Client: The target is a flavin reductase-like domain-containing protein from Acinetobacter. Where does my 65-residue minibinder sit on it?

Target: MTVANLQRTTLGEMVKIMQANQTDVDFTPLEFRKAMGKFATGVVVISSCHDGQTHAMTANAFMSGSLEPAMVLVSVGNSAASHEKISLGEYFGISILHEDQIQVSNHFAGKHAEHFKPEFEYIADFPVIKNAAVQVVTKLQFSYPCGDHTLFVGLVTHLQQQDGVKPLVFHSGKYAQIAG

Starting binder: GMSEFFDLFEGFFMLEDDDRPEYIEYMKEKFAEYQVEAKKNGASDEELALAKKAVDLMVEKMKNQ

Backbone model:
């Protein structure tokens, strides 16, 4: 199995990538984002740890990839700090947020509430979001280039979940809840 | 560092639409603080100009995506 060996891109290279002419298609990035927003998703927090420091980011680009062995994947921007932390630490955590965790989602998306501080807890000494509906720890197995992102595929080594909670949903640029 | 701004850029797309203008202003404020601190720590004019170009591009994409 190939272990990811991604190097940090220089700021100059990142700027050039951001300026590059991207596609010869008849839709805009805004149109694409709006179209993809029709696909309602859960919300996850991707956690990573390197050199004793925890980093986390909110995302919805998550999927179950395999049952046997249990594998999941996430799509992470090539320039995000999480990209470096996952690549170097070779583990990542996934916390599937429940409906009452909008403030946690906002926090790791960069919108901090003055009196709210999210809490981690630990599974096999790896940080996950406290009280999430599902908590997973993975060992990185594969990394694949995907345009301006990398697909990180992790082998699930630990799994916890709680019964009786409903997920946080993201749909068309808004948080939502499952009815019933 | 600048990776912090790329994290903010990634996070933008998980915020509700009504929060976007405030978040763009927050990023601009954080970058102003970064510029002051980076200059104090010896960043060259070329480094600062490149960082500004990167953040200006992020802001432009955030407004148009």
């Amino acid at each position: 199995m190939t272990v990811a060996n991604l190097q940090r891109t220089t700021l100059g290279e990142m700027v050039k990538i951001m300026q590059a002419n991207q596609t010869d298609v008849d839709f805009t990035p805004l149109e694409f984002r709006k179209a993809m927003g029709k696909f309602a998703t859960g919300v996850v927090v991707i956690s990573s740890c390197h050199d004793g420091q925890t980093h986390a980011m909110t995302a919805n680009a998550f999927m179950s990839g395999s049952l046997e062995p249990a594998m999941v994947l996430v799509s992470v921007g090539n320039s995000a700090a999480s990209h470096e932390k996952i690549s170097l630490g070779e583990y990542f955590g996934i916390s599937i947020l429940h409906e009452d965790q909008i403030q946690v989602s906002n926090h790791f998306a960069g919108k901090h509430a003055e009196h709210f501080k999210p809490e981690f807890e630990y599974i096999a000494d790896f940080p996950v979001i406290k009280n999430a509906a599902v908590q997973v720890v993975t060992k990185l197995q594969f990394s694949y280039p995907c345009g301006d992102h990398t697909l990180f595929v992790g082998l699930v080594t630990h799994l916890q979940q709680q019964d009786g909670v409903k997920p946080l949903v993201f749909h068309s640029g808004k948080y939502a809840q499952i009815a019933g | 560092g600048m990776s912090e701004f790329f994290d903010l850029f990634e996070g933008f797309f998980m915020l509700e639409d009504d929060d976007r203008p405030e978040y763009i202003e927050y990023m601009k404020e954080k970058f102003a603080e970064y510029q002051v601190e980076a200059k104090k720590n010896g960043a060259s004019d070329e480094e600062l100009a490149l960082a500004k170009k990167a953040v200006d591009l992020m802001v432009e994409k955030m407004k148009n995506q």

Consultant: Binder helices 1 and 3 lie against a nonpolar stretch of target helix bearing L11, M14, V15 and M18. The binder's own M14 reaches target strands around V43 and F170, while the following loop and helix 2 meet target R33, K111 and K174. Every structure and effect here is computed, and none is measured.

Client: What does L15N do?

Consultant: It is predicted to bind far worse. Binder loop residue L15 rests against target A109, and with asparagine no reliable pose emerges. This spot probably prefers a nonpolar side chain. The start remains the running best.

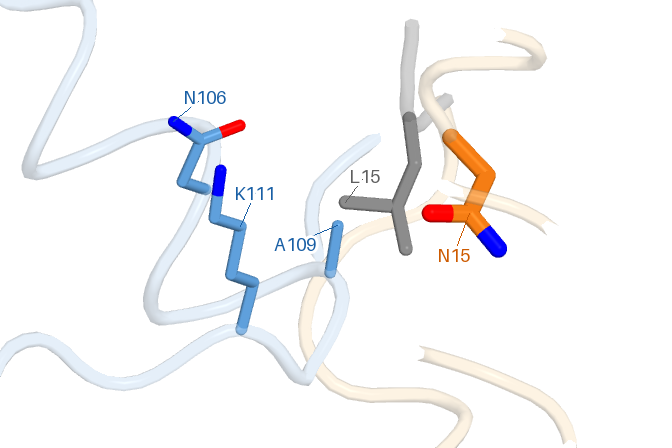
L15N on the earlier pose, with the old side chain gray, the new one orange, and target N106, A109 and K111 blue. Each close-up shows one of several predicted models, with close polar atoms joined by dashes; only those that persist from model to model count as bonds in the text.

Client: And Y23F?

Consultant: This swap is predicted to stabilize the complex and joins the running best. Removing the hydroxyl ends a hydrogen bond to the backbone of target A109, but the ring stays against target G110. Perhaps that bond does not repay the cost of taking the hydroxyl out of water.

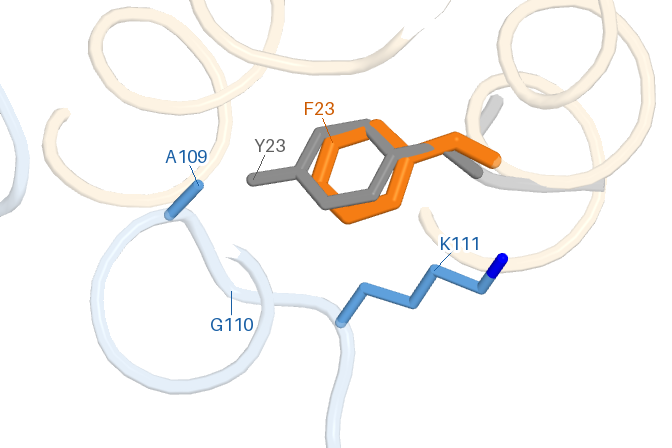
Y23F beside target A109, G110 and K111.

Client: What about D7N/E16Q/D17N?

Consultant: It is far less likely to bind, by the model. Binder D7 hydrogen-bonds to target H55 and A81, E16 to target Y175, and D17's backbone to target G173. The amide version finds no convincing placement. Lost negative charge may matter near the target's basic residues, but no single swap can be blamed.

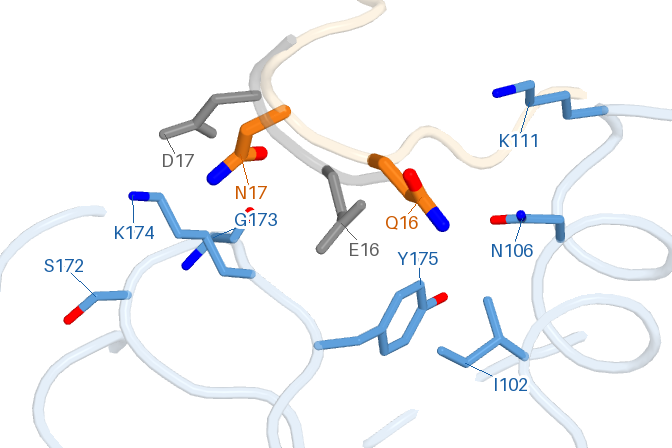
E16Q/D17N on the earlier pose, near target G173, K174 and Y175.

Client: How does F13P/L50E/K53E fare?

Consultant: It is predicted to destabilize the complex greatly, leaving its position uncertain. Beforehand, binder F13 touches target R33, L50 covers target L11, G12 and V15, and K53 also meets V15. Two carboxylates plausibly suit that greasy patch poorly, though proline's share is not isolated.

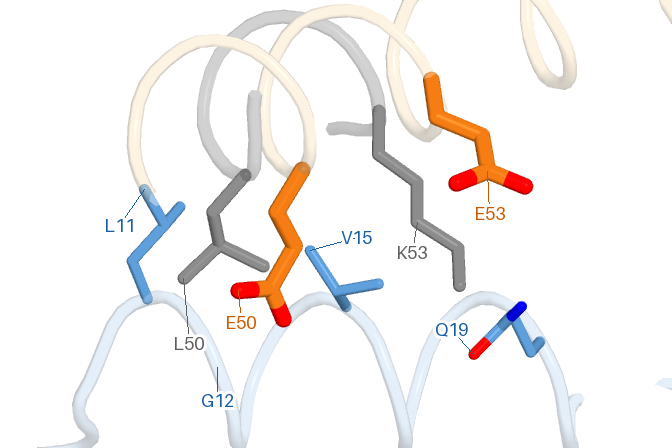
L50E/K53E on the earlier pose, facing target L11, G12 and V15.

Client: What happens with K61G?

Consultant: The mutant is predicted to bind worse. Binder K61 lies against target M18 and hydrogen-bonds to its backbone, whereas glycine only grazes target L30. The binder shifts, gaining contacts that include a salt bridge from E10 to target R33, but losing packing on target L11, G12 and M18. Lysine may help anchor helix 3.

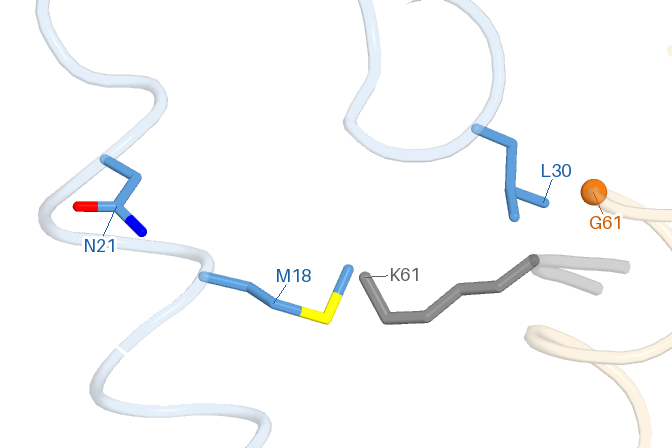
K61G with target M18, N21 and L30.

Client: And M2G/D7L/M14R?

Consultant: Binding is much less likely, by the model, and no dependable pose remains. The swaps alter binder M2's contact with target L11, D7's hydrogen bonds, and M14's seat among target V43, T58, A59, N60 and F170. Burying arginine there could be costly, although all three may contribute.

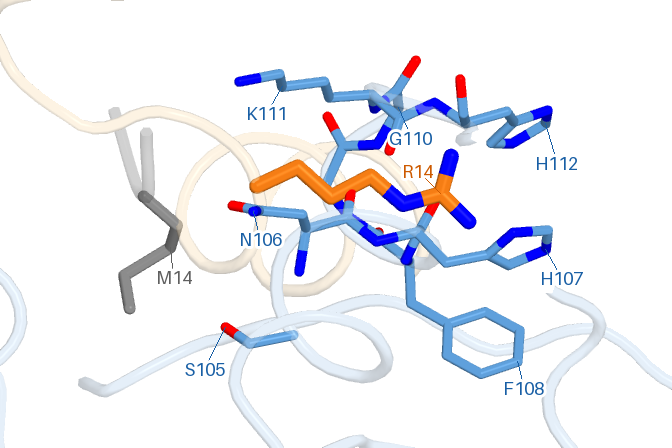
Binder M14R on the earlier pose, with target S105 through H112.

Client: What about S3D/F13P?

Consultant: This pair is predicted to bind better and is carried forward with Y23F. Binder S3 has no steady partner, while D3 forms a salt bridge with target R8. P13 only brushes target R33 and F170, but binder E10 gains packing on target G77 and A80 and a hydrogen bond to S79. Binder Q65 leaves target P29. Proline is tolerated here, which casts suspicion on the glutamates in F13P/L50E/K53E.

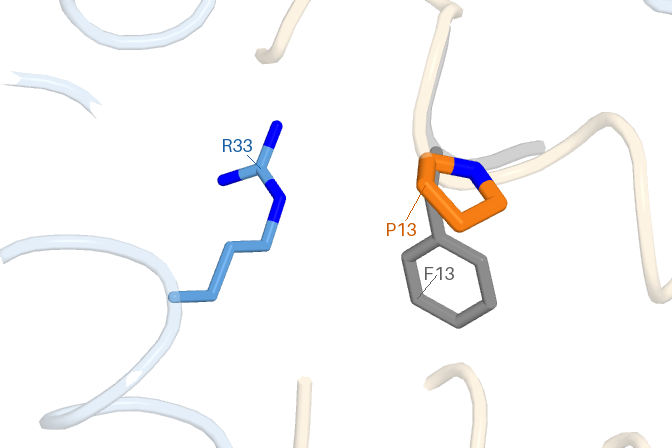
F13P next to target R33.

Client: How does R20Q/L50V/A54I compare?

Consultant: It is predicted to bind much worse, with no trustworthy arrangement. Glutamine removes a positive charge near target R33, which looks helpful. However, valine shortens the side chain facing target L11, and isoleucine adds bulk where binder A54 skims target L11, V15 and M18. The helices may no longer fit together.

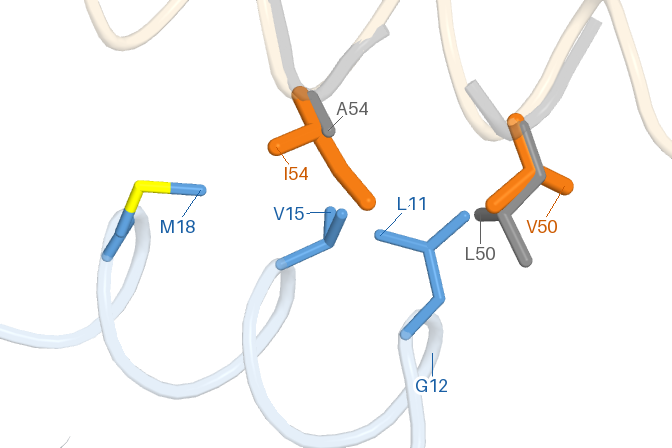
L50V/A54I on the earlier pose, against target L11, G12, V15 and M18.

Client: And R20E/Y26H?

Consultant: The pair is predicted to destabilize the complex severely. Binder R20 leans on target R33 despite their like charges, and Y26 lightly touches target G110. Glutamate might be expected to attract that arginine, yet the mutant has no clear pose. The contacts do not explain this.

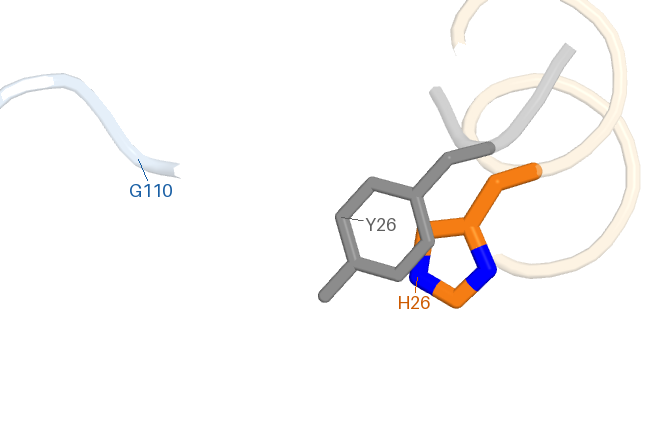
Y26H on the earlier pose, near target G110.

Client: What does F6I/D17N do?

Consultant: It is far less likely to bind, by the model, and its contacts are uncertain. In the running best, F6 spans target L11, M14, M18 and S79, and D17 forms a salt bridge with target R33. Losing the broad ring, the charge or both could account for the drop.

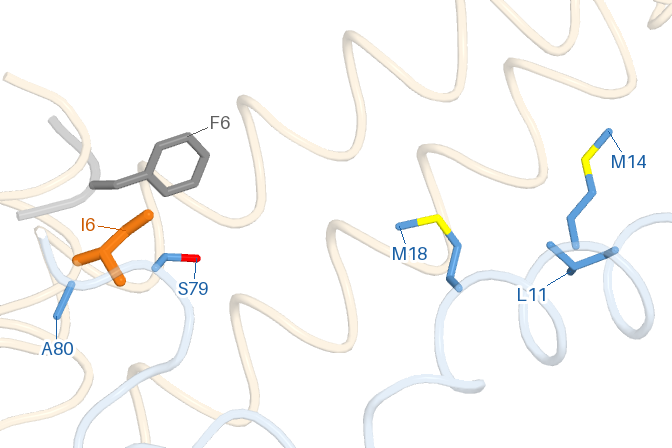
F6I among target L11, M14, M18 and S79.

Client: What about F6K/F23Y/K53E?

Consultant: This mutant is predicted to bind worse. Of the F6 ring's partners, lysine keeps only target M14. Binder Y23 meets target K111 instead of G110, and E53 still touches target V15. Binder M58 gains target M14, but the links from D3 to target R8 and D7 to target A81 disappear. Reduced packing at position 6 is a plausible cause, alongside reversing Y23F.

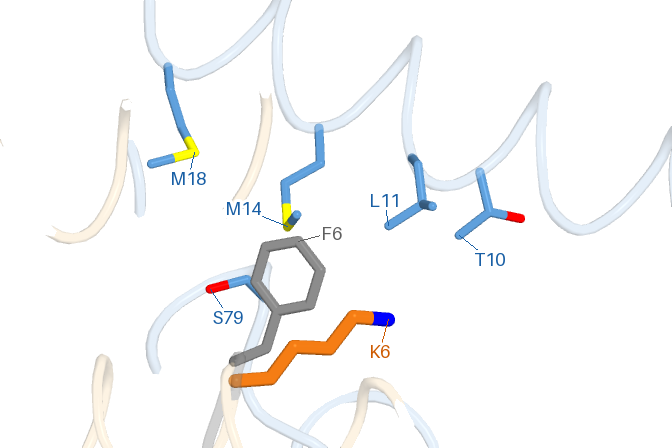
F6K with target L11, M14, M18 and S79.

Client: And F6Y/E10W?

Consultant: The model makes binding much less likely and offers no secure placement. Tyrosine adds a hydroxyl to binder F6's largely nonpolar surroundings, while tryptophan replaces the glutamate bonded to target S79. Either larger side chain might crowd the site.

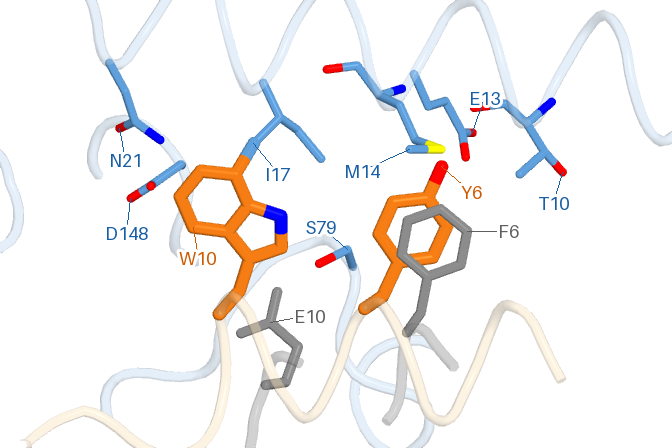
F6Y/E10W near target M14, I17 and S79.

Client: How does D19L/R20I fare?

Consultant: It is predicted to bind far worse, without a settled pose. Leucine cannot keep binder D19's salt bridge to target K111, and isoleucine replaces the arginine lying along target R33. Nonpolar side chains probably suit this charged edge poorly.

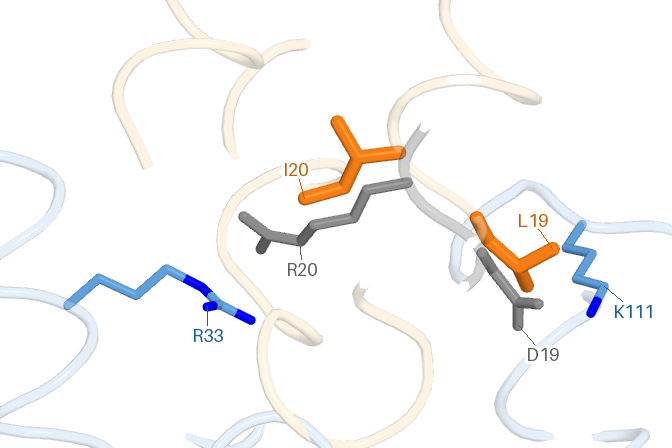
D19L/R20I on the earlier pose, beside target R33 and K111.

Client: What happens with G11Y/R20Y/Q65H?

Consultant: Together they are predicted to destabilize the complex sharply, so new contacts cannot be assigned. Binder G11 sits just within reach of target A109, R20 meets target R33, and Q65 grazes target L30 and R33. There may be no room for a ring at position 11, though that swap is not isolated.

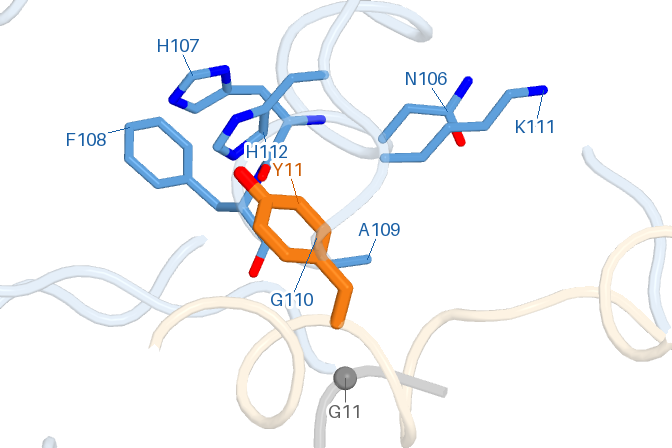
G11Y on the earlier pose, with target N106 through H112.

Client: And L15I/R20K/M58L?

Consultant: This mutant is more likely to bind, by the model, and becomes the running best. Binder L15 and M58 make only glancing contacts in the preceding design, whereas I15 settles against target A109 and L58 against target M18. K20 stays near target R33 without packing against it. Binder M14, F23 and A54 gain contacts with target Y175, K111 and L11, respectively. A closer overall fit may explain the gain.

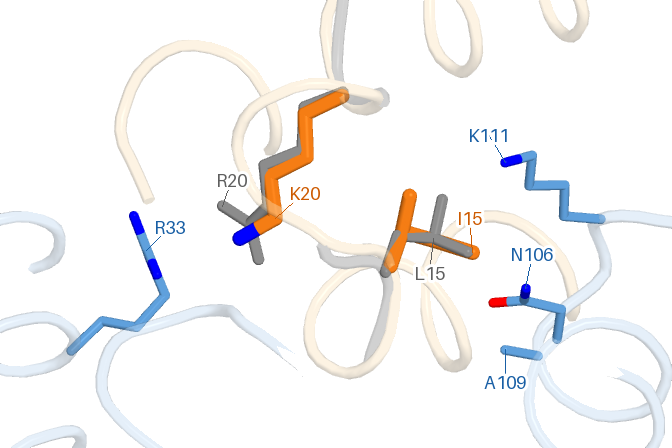
L15I/R20K with target R33, N106, A109 and K111.

Client: What about L50K/L58V?

Consultant: It is predicted to bind much worse and cannot be placed reliably. Binder L50 covers target L11 and G12, and L58 meets target M18. Lysine brings charge to that nonpolar surface and valine has less reach, so both may loosen helix 3.

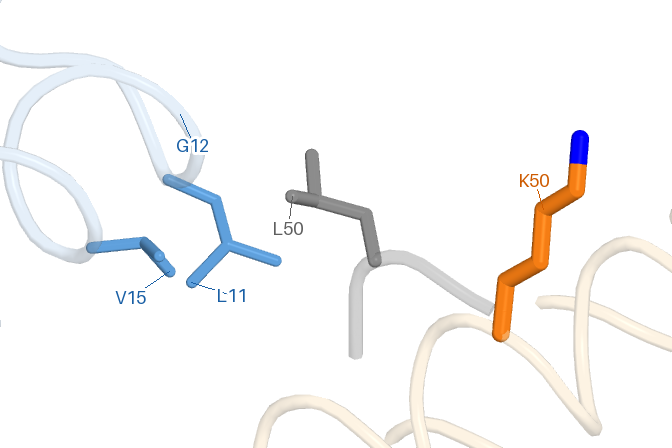
L50K on the earlier pose, facing target L11, G12 and V15.

Client: Which design ranks highest overall?

Consultant: The one carrying S3D/F13P/L15I/R20K/Y23F/M58L. It is predicted to bind far better than the start, with a confidently modelled interface.

Its sequence: GMDEFFDLFEGFPMIEDDDKPEFIEYMKEKFAEYQVEAKKNGASDEELALAKKAVDLLVEKMKNQ

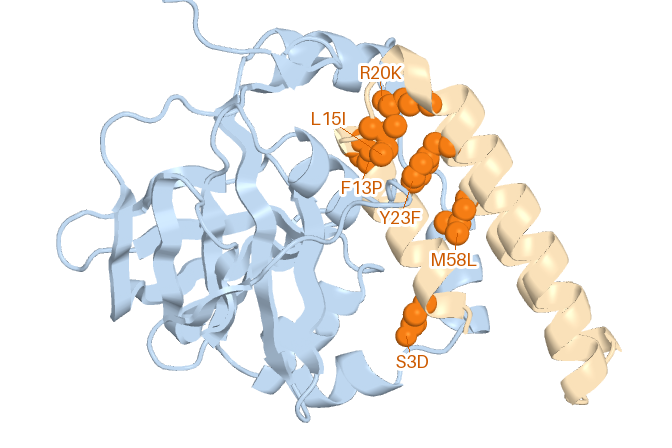
The final complex, with the target pale blue, the binder pale orange and side chains that differ from the start as orange spheres.

Client: What does this target want from a binder?

Consultant: The predictions favor nonpolar cover for the target helix from L11 to M18: binder F6, leucines at 50, 57 and 58, and a small A54, with K61 reaching the target backbone. They also favor binder M14 against the strands, isoleucine at 15 beside target A109, and phenylalanine over tyrosine at 23.

Around that packing, the favored binder is acidic. D7 and E10 hydrogen-bond to target H55 and S79, and E16 to the backbone of target Y175. Binder D17, D18 and D19 pair with target R33, K174 and K111, respectively. D3's bridge to target R8 is not among the final contacts, so its role is less certain.

The predictions most directly argue against asparagine at binder position 15 and glycine at 61. More tentatively, since these swaps come in groups, they disfavor charge at 6, 14 or 50, added bulk at 10, 11 or 54, and neutralizing the interface acids.